# Editing an antibody against a putative pterin-4-alpha-carbinolamine dehydratase

The target was a putative pterin-4-alpha-carbinolamine dehydratase from Pseudomonadaceae.

Target sequence: MSDAQPSQVQAAAAEESRVSDEELTTLLEQIPDWNIRVRNGVKQLEKVYGFKDFKQALNFVNAVGGMAEKANHHPALLLEWGQVTVTWWSHEIKGLHPRDFQLASRTDELSK

Starting antibody Fv, with each chain numbered sequentially: VH: QVQLLESGAELARPGASVKLSCKASGYGAINYDIQWVRQRPGQGLEWIGAILPVVKHARYSQKFKGKATLTADTSSSTASMQLSSLASEDSAVYYCAREHRNILYWGQGTSVTVSS VL: DIQMTQSPSSLSASLGGKVTITCKANQDVKNLVAWYQHKPGKGPRLLIYYSNRLESGISSRFSGSGSGRDYSFSISNLEPEDAATYYCLQGNKLPWTFGGGTKLEIK

Backbone model:
Amino acid sequence: MSDAQPSQVQAAAAEESRVSDEELTTLLEQIPDWNIRVRNGVKQLEKVYGFKDFKQALNFVNAVGGMAEKANHHPALLLEWGQVTVTWWSHEIKGLHPRDFQLASRTDELSK
Amino acid sequence: QVQLLESGAELARPGASVKLSCKASGYGAINYDIQWVRQRPGQGLEWIGAILPVVKHARYSQKFKGKATLTADTSSSTASMQLSSLASEDSAVYYCAREHRNILYWGQGTSVTVSS
Amino acid sequence: DIQMTQSPSSLSASLGGKVTITCKANQDVKNLVAWYQHKPGKGPRLLIYYSNRLESGISSRFSGSGSGRDYSFSISNLEPEDAATYYCLQGNKLPWTFGGGTKLEIK
């Protein structure tokens, strides 16, 4: 292992770790109500959850946050009155990893 | 800000295929699903499917699997739906719509008439 | 699939009046309900989203409410151009599903 070009090694590892476009089809079928969004060239999984009021939305945010902390992998959470937007991606690879799909599915379970 | 330009009316014979196009113009158009819905004469609205152009991922209602095929070309910002093995019950107005955060914004529709 | 039961299927009302249309889902759709106006020869037009949010540029004569499985849509101060068919749409779970529609006539 060479220390001379760690950023090139990290970039190659990140590309290999991202789900491919072929893999996206299979993985998205497991979470059919989630969408892909692209922000600044980074693919992200995103879903809007609706709630009766702000208290229920806040409770959901806290539940997702707790799960994320235990998994040591964190989403973006936008809390609004009656809505929560959850966005999963892997910052270190600037894209999507299979774990993002698993956590999206677990997020759906928390909404039930 | 996204505007949808749909292809023109189609007249087809039973058993034929047609391809409808939907060009999305405006900033950010390829980052959201294009969805397809039909309305048969005197009937309500039926969801057909959706495609995410940036990754070309398509999803279909069970009723339209094998009937509809969705594709997208991101360089032209165009989504297409091919309808195969046309029958008289496929005569309808077909809409494309841009999805944004679980909300649909619709085109004007394309009429398909299948005459026997 | 989520079923959206829309009532009534048709409705006649007088200018200046008020009408209310309902949609009932067979499961909780989490306030992800939109209401559309549909006129012949045009695409459906978004009026209300997320149950009660008015779309930009749409008259405040249109309103929506509801949560869980029960949703309502109202038009006040009816005008001749309100004659149309109205649809609810749930966007919570694929396949997204529509109510059967309500044809509104203005007398």

Every structure described here, and every gain, loss or lack of change in binding, was computed rather than measured.

## The light-chain loops and heavy Arg59

The first mutant had histidine in place of light Tyr50, a CDR-L2 residue that rested against target Gln83. Compared with the parent, meaning the best design so far, the edit was predicted to hurt binding. Histidine formed a hydrogen bond to Gln83, but this apparently did not repay the loss of tyrosine's broader ring. A new hydrogen bond can be worth little when both partners must give up water to form it.

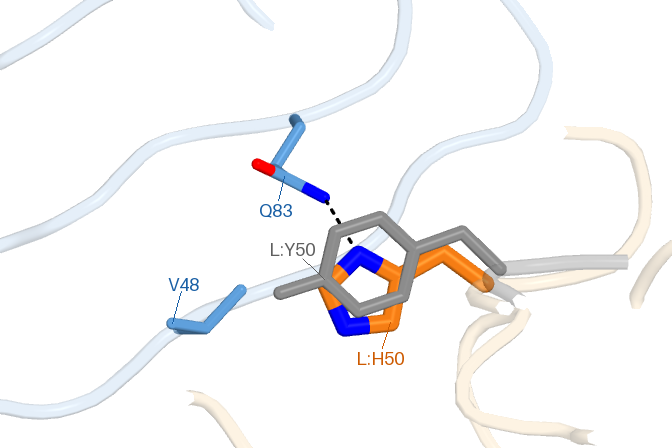
Histidine in place of light Tyr50 near target Val48 and Gln83, with the old side chain gray, the new one orange and target residues blue. The close-ups each come from a single predicted structure, whose polar contacts are dashed; the text follows the consensus of the predictions, so the two can differ.

The next mutant had lysine in place of heavy Arg59, which reached from CDR-H2 to hydrogen-bond with the backbone of target Pro32 and Trp34. With lysine present, the modelled hold on the target loosened. The bond to Pro32 survived, but that to Trp34 did not. The charge was unchanged, so arginine's longer reach and forked tip probably suited this target loop better.

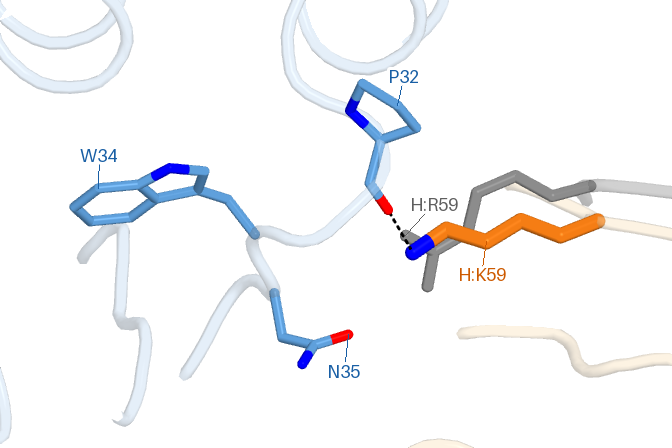
Lysine in place of heavy Arg59, with target Pro32, Trp34 and Asn35.

Leucine was then tried in place of light Lys30, which lay against target Gly50 from CDR-L1. This sequence was predicted to bind more loosely. Leucine kept the contact and even added a backbone-to-backbone hydrogen bond with Gly50, so the contacts did not explain the result.

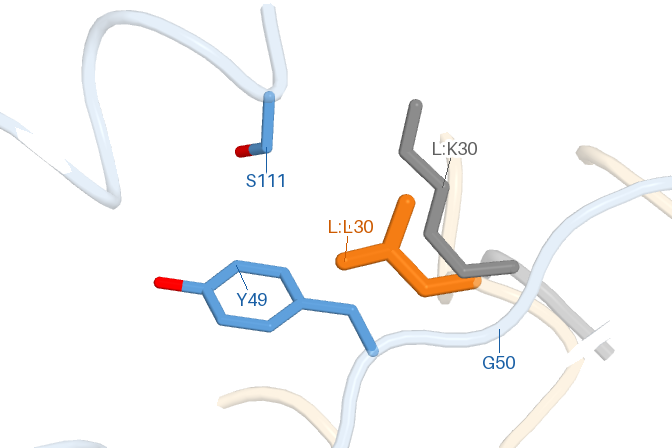
Leucine in place of light Lys30, with target Tyr49, Gly50 and Ser111.

Another mutant combined leucine in place of heavy Arg59 with tyrosine in place of light Lys30, changing the residues that met the target's Pro32 loop and Gly50. When both were introduced, predicted binding weakened greatly, and the antibody could not be placed reliably on the target. Leucine's side chain cannot make arginine's hydrogen bonds, but the damage could not be assigned to either edit alone.

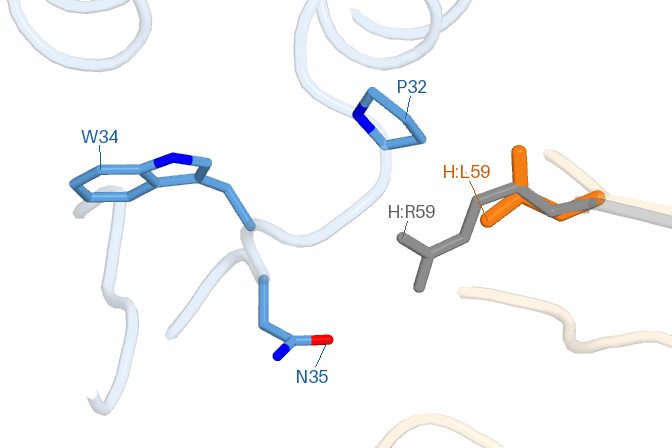
Leucine in place of heavy Arg59, with the mutant laid onto the parent's pose beside target Pro32, Trp34 and Asn35.

Next came phenylalanine in place of light Leu32, a CDR-L1 residue in contact with target Val48. In the model, the edit appeared to help binding. The ring extended across Val48, Tyr49 and Gly50, while elsewhere heavy Asn31 gained a hydrogen bond to the backbone of target Val38. Glycine has no side chain and leaves a strand open to a flat ring, which may explain the fit. This mutant became the parent.

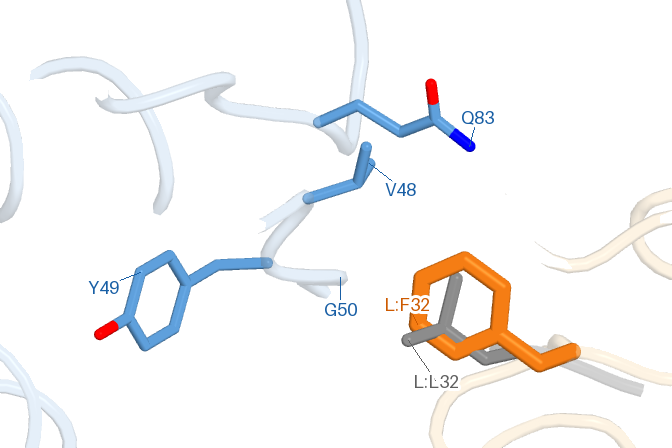
Phenylalanine in place of light Leu32, with target Val48, Tyr49, Gly50 and Gln83.

The following mutant carried serine in place of heavy Asn102, in CDR-H3, and aspartate in place of light Asn31, in CDR-L1. The asparagines had only grazed target Val48 and Phe51, respectively. With both edits present, the predicted hold became far weaker, and no dependable model of the complex emerged. Such faint contacts did not account for so large a loss, and neither edit was tested alone.

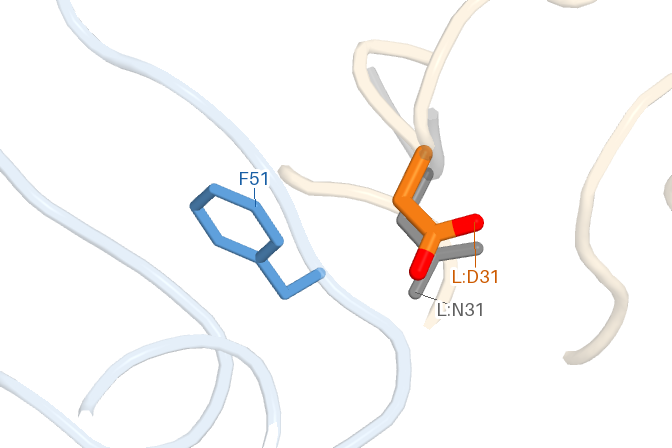
Aspartate in place of light Asn31, with target Phe51.

Glutamine was then put in place of light Asn31, the residue that brushed target Phe51. The resulting sequence was predicted to bind more tightly. Glutamine lay against both Phe51 and Lys52, probably because its extra methylene carried the same neutral amide farther toward this target loop. Light Lys30 gained a hydrogen bond to the backbone of target Ser111, and light framework residue Ser67 met Lys52, although heavy Asn31 no longer pressed against Val38. The edit was carried forward alongside light Phe32.

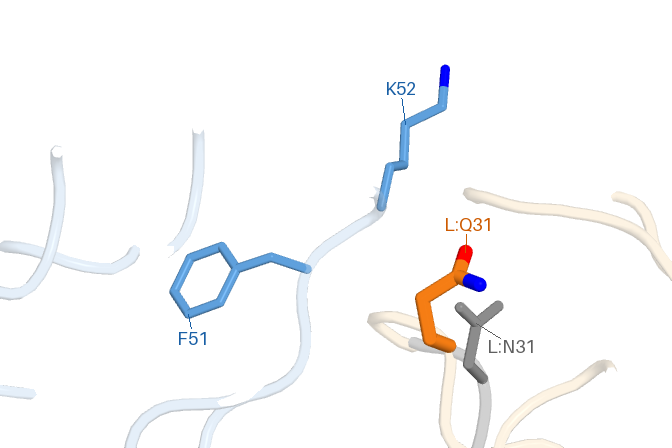
Glutamine in place of light Asn31, with target Phe51 and Lys52.

## CDR-H1 and the light-chain rim

The next mutant had aspartate in place of heavy Gly28 and glutamine in place of heavy Asp33, both in CDR-H1. Gly28 had made no lasting contact, and Asp33 had only skimmed target Asn35. When the pair was introduced, computed binding improved. Gln33 hydrogen-bonded to Asn35, heavy Leu52 settled against the same residue, and heavy Asn31 came to rest on target Arg37. Asp28 still had no consistent partner. A longer, neutral amide plausibly suited Asn35, but the edits were never separated, so the credit belonged to the pair. Both entered the parent.

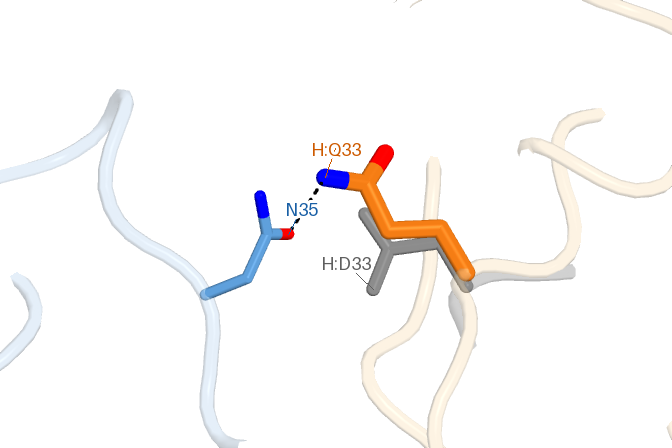
Glutamine in place of heavy Asp33, with target Asn35.

Serine was tried in place of light Arg53, which hydrogen-bonded from CDR-L2 to the backbone of target Trp81. The edit appeared roughly neutral for predicted binding. Serine made no persistent contact, which suggested that the arginine's bond had been worth little, perhaps because water could readily replace it. The parent kept Arg53.

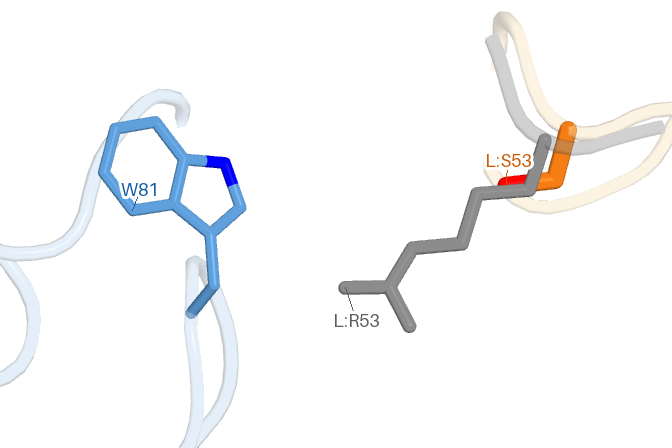
Serine in place of light Arg53, with target Trp81.

Leucine in place of heavy Asn31 was then paired with histidine in place of light Lys30. Asn31 had lain against target Arg37, bonded to it through its own main chain, and hydrogen-bonded to the backbone of Val38. Lys30 had bonded to the backbone of target Ser111. With these edits present, the predicted hold loosened sharply, and the position of the antibody became uncertain. Losing polar anchors on both chains was a plausible cause, though their shares were unknown.

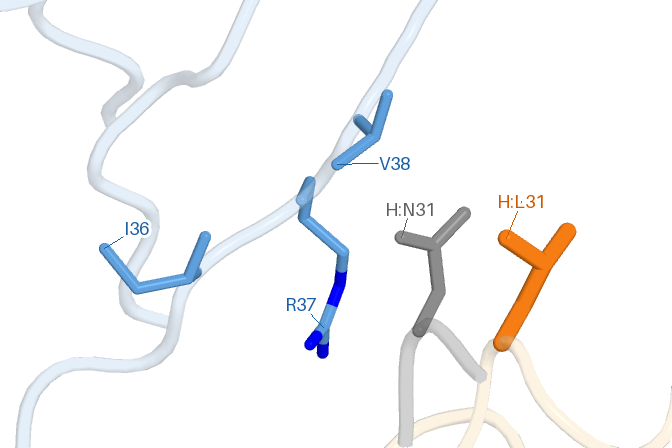
Leucine in place of heavy Asn31, with the mutant laid onto the parent's pose beside target Ile36, Arg37 and Val38.

## CDR-H3 and its neighbours

One mutant had glycine in place of heavy Arg101. This CDR-H3 arginine lay across target Val48, formed a salt bridge with Glu80 and hydrogen-bonded to Gln83 and Thr85. The glycine-containing sequence was predicted to bind more loosely, and the position lost all regular contact with the target. Arginine probably suited these strands because its hydrocarbon stem could cover the valine while its charged tip served the polar residues.

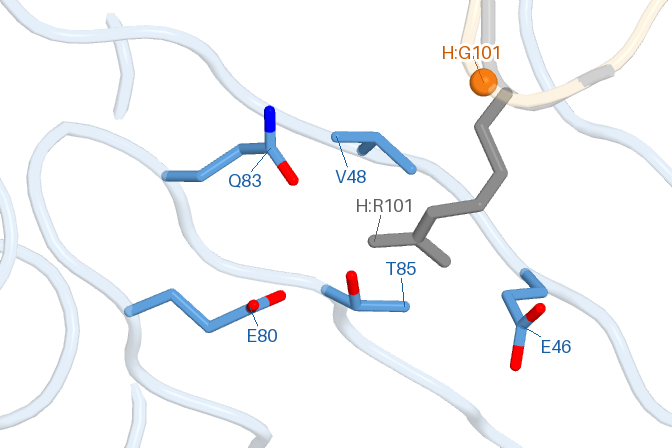
Glycine in place of heavy Arg101, with target Glu46, Val48, Glu80, Gln83 and Thr85.

The next had phenylalanine in place of both heavy Arg59 and heavy Glu99. In this parent, Arg59 rested on target Pro32 and bonded to its backbone, while Glu99, in CDR-H3, lightly touched Asn35 and Arg37. With the rings introduced, modelled binding weakened.

Phe59 met target Leu28, Glu29 and Pro32, and Phe99 met Asn35. Heavy Leu52, heavy His57 and light Leu94 also gained contacts with Leu28, Glu29 and Pro32, respectively. However, Arg59's hydrogen bond was gone, as were heavy Asn31's main-chain bond to Arg37, heavy Tyr32's contact with Arg37 and heavy Val54's contact with Ile36. Together, the edits seemed to trade a grip on the target's strand for less useful contacts around its helix and loop.

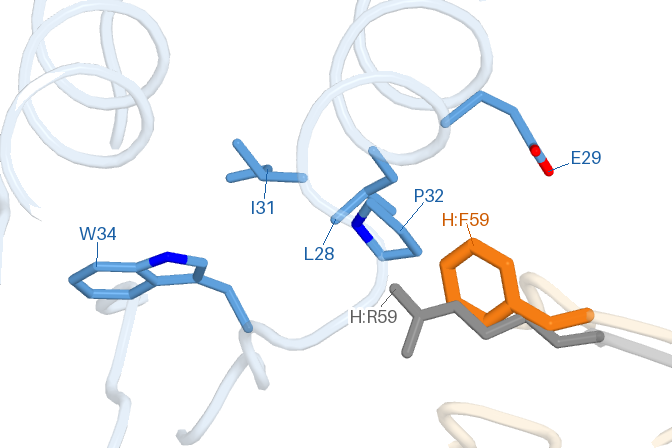
Phenylalanine in place of heavy Arg59, with target Leu28, Glu29, Ile31, Pro32 and Trp34.

Glycine was next tried in place of heavy Asn102, which only grazed target Val48. The edit was predicted to hurt binding. Glycine had no stable contact, heavy Asn31 lost its main-chain bond to target Arg37, and light Gln31 slipped off target Lys52. These indirect losses suggested that Asn102 helped shape CDR-H3 and seat the other loops, a role also consistent with the earlier mutant that carried serine here.

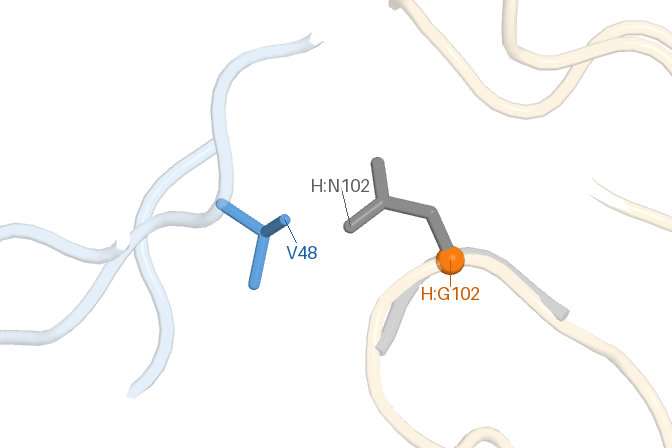
Glycine in place of heavy Asn102, with target Val48.

Glycine in place of heavy Arg101 was then combined with serine in place of light Phe32. Both original residues covered target Val48, with the arginine continuing to Glu80, Gln83 and Thr85, and the ring to Tyr49 and Gly50. With both edits present, the computed hold became much looser.

Gly101 just brushed Val48, and Ser32 made no lasting contact. Heavy Asn31's main-chain bond and heavy Tyr32's contact with target Arg37 disappeared, while light Arg53 leaned onto Trp81 and light Leu94 onto Pro32. The loss exceeded that from Gly101 alone, supporting the inference that the ring at light position 32 mattered in its own right.

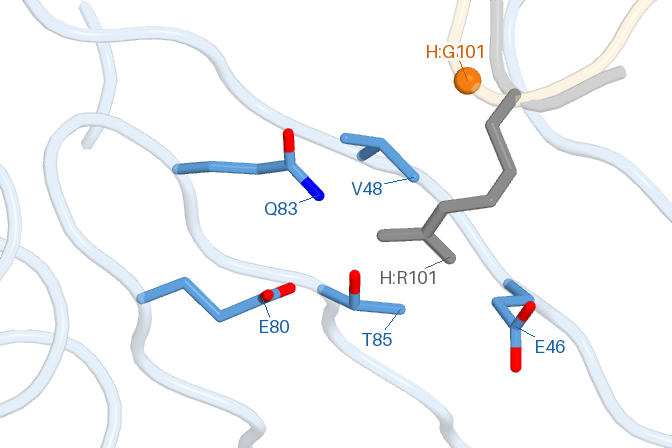
Glycine in place of heavy Arg101, with target Glu46, Val48, Glu80, Gln83 and Thr85.

## The target strand from Asn35 to Val38

Tyrosine was put in place of heavy Asn31, which held target Arg37 and the backbone of Val38. This sequence was predicted to bind far more loosely, and the antibody shifted on the target. Tyrosine hydrogen-bonded to Asp21 and lay against Ile36, Val38 and Lys43, while heavy Val55 reached Thr25.

In the new position, heavy Gln33 and Leu52 lost target Asn35, and heavy Val54 lost Ile36. Heavy Arg101 gained a salt bridge with Glu46 but also came near the like charge of Arg37. The ring had apparently found its contacts by displacing the rest of the interface. Like the earlier leucine, it lacked asparagine's compact amide.

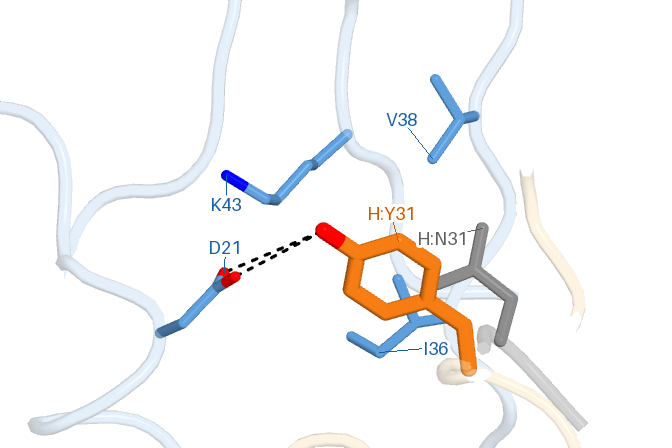
Tyrosine in place of heavy Asn31, with the parent laid onto the new pose beside target Asp21, Ile36, Val38 and Lys43.

A further mutant had aspartate in place of heavy Tyr32, in CDR-H1, and phenylalanine in place of heavy Val55, in CDR-H2. Tyr32 had rested against target Arg37, and Val55 had nestled among Leu24, Ile36 and Lys43. When both were introduced, predicted binding weakened greatly. Asp32 scarcely reached Arg37 despite its opposite charge, and Phe55 retained only Leu24. Heavy Leu52 lost Asn35, and heavy Val54 lost Ile36 and Val38. The aspartate may have been too short and the phenylalanine too bulky, but their effects could not be separated.

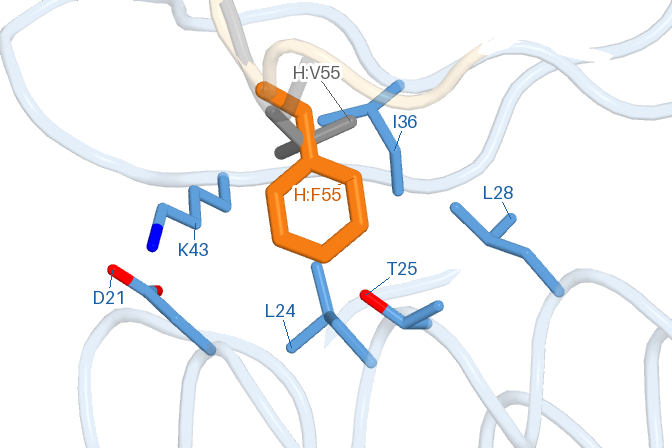
Phenylalanine in place of heavy Val55, with target Asp21, Leu24, Thr25, Leu28, Ile36 and Lys43.

## What the target wants from a binder

The best design carried light Gln31 and Phe32 together with heavy Asp28 and Gln33. It was predicted to bind far better than the starting antibody, and its interface was modelled with confidence.

Final sequence: VH: QVQLLESGAELARPGASVKLSCKASGYDAINYQIQWVRQRPGQGLEWIGAILPVVKHARYSQKFKGKATLTADTSSSTASMQLSSLASEDSAVYYCAREHRNILYWGQGTSVTVSS VL: DIQMTQSPSSLSASLGGKVTITCKANQDVKQFVAWYQHKPGKGPRLLIYYSNRLESGISSRFSGSGSGRDYSFSISNLEPEDAATYYCLQGNKLPWTFGGGTKLEIK

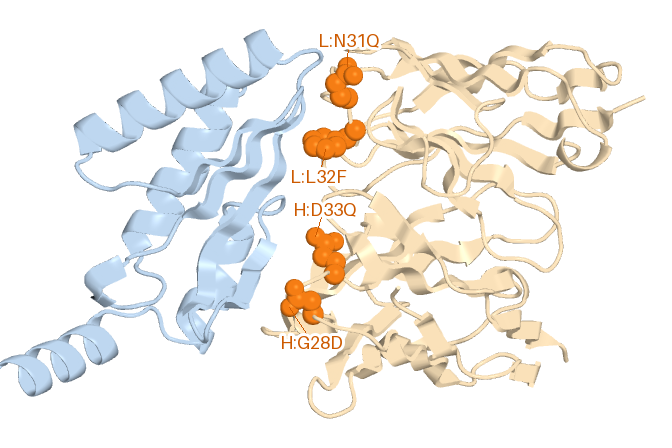
The whole final complex, with the target pale blue, the binder pale orange and side chains that differ from the start as orange spheres.

The predictions favored covering the target's Val48 to Gly50 strand with a flat aromatic ring at light position 32, beside a long neutral amide at light 31 that reached Phe51 and Lys52. Arginine was preferred at heavy 101, spanning Val48, Glu80, Gln83 and Thr85, and at heavy 59, facing the backbone of Pro32. Tyrosine at light 50, lysine at light 30 and asparagine at heavy 102 were also best retained, whereas light Arg53 appeared dispensable.

Along the target's Asn35 to Val38 strand, the predictions favored a compact amide at heavy 31. With support only from paired edits, they also favored glutamine at heavy 33, tyrosine at heavy 32 and a small hydrophobic residue at heavy 55. They argued against bulk that shifted the antibody off this strand, against stripping the side chains that covered Val48, and against accepting new local contacts at the expense of established ones elsewhere.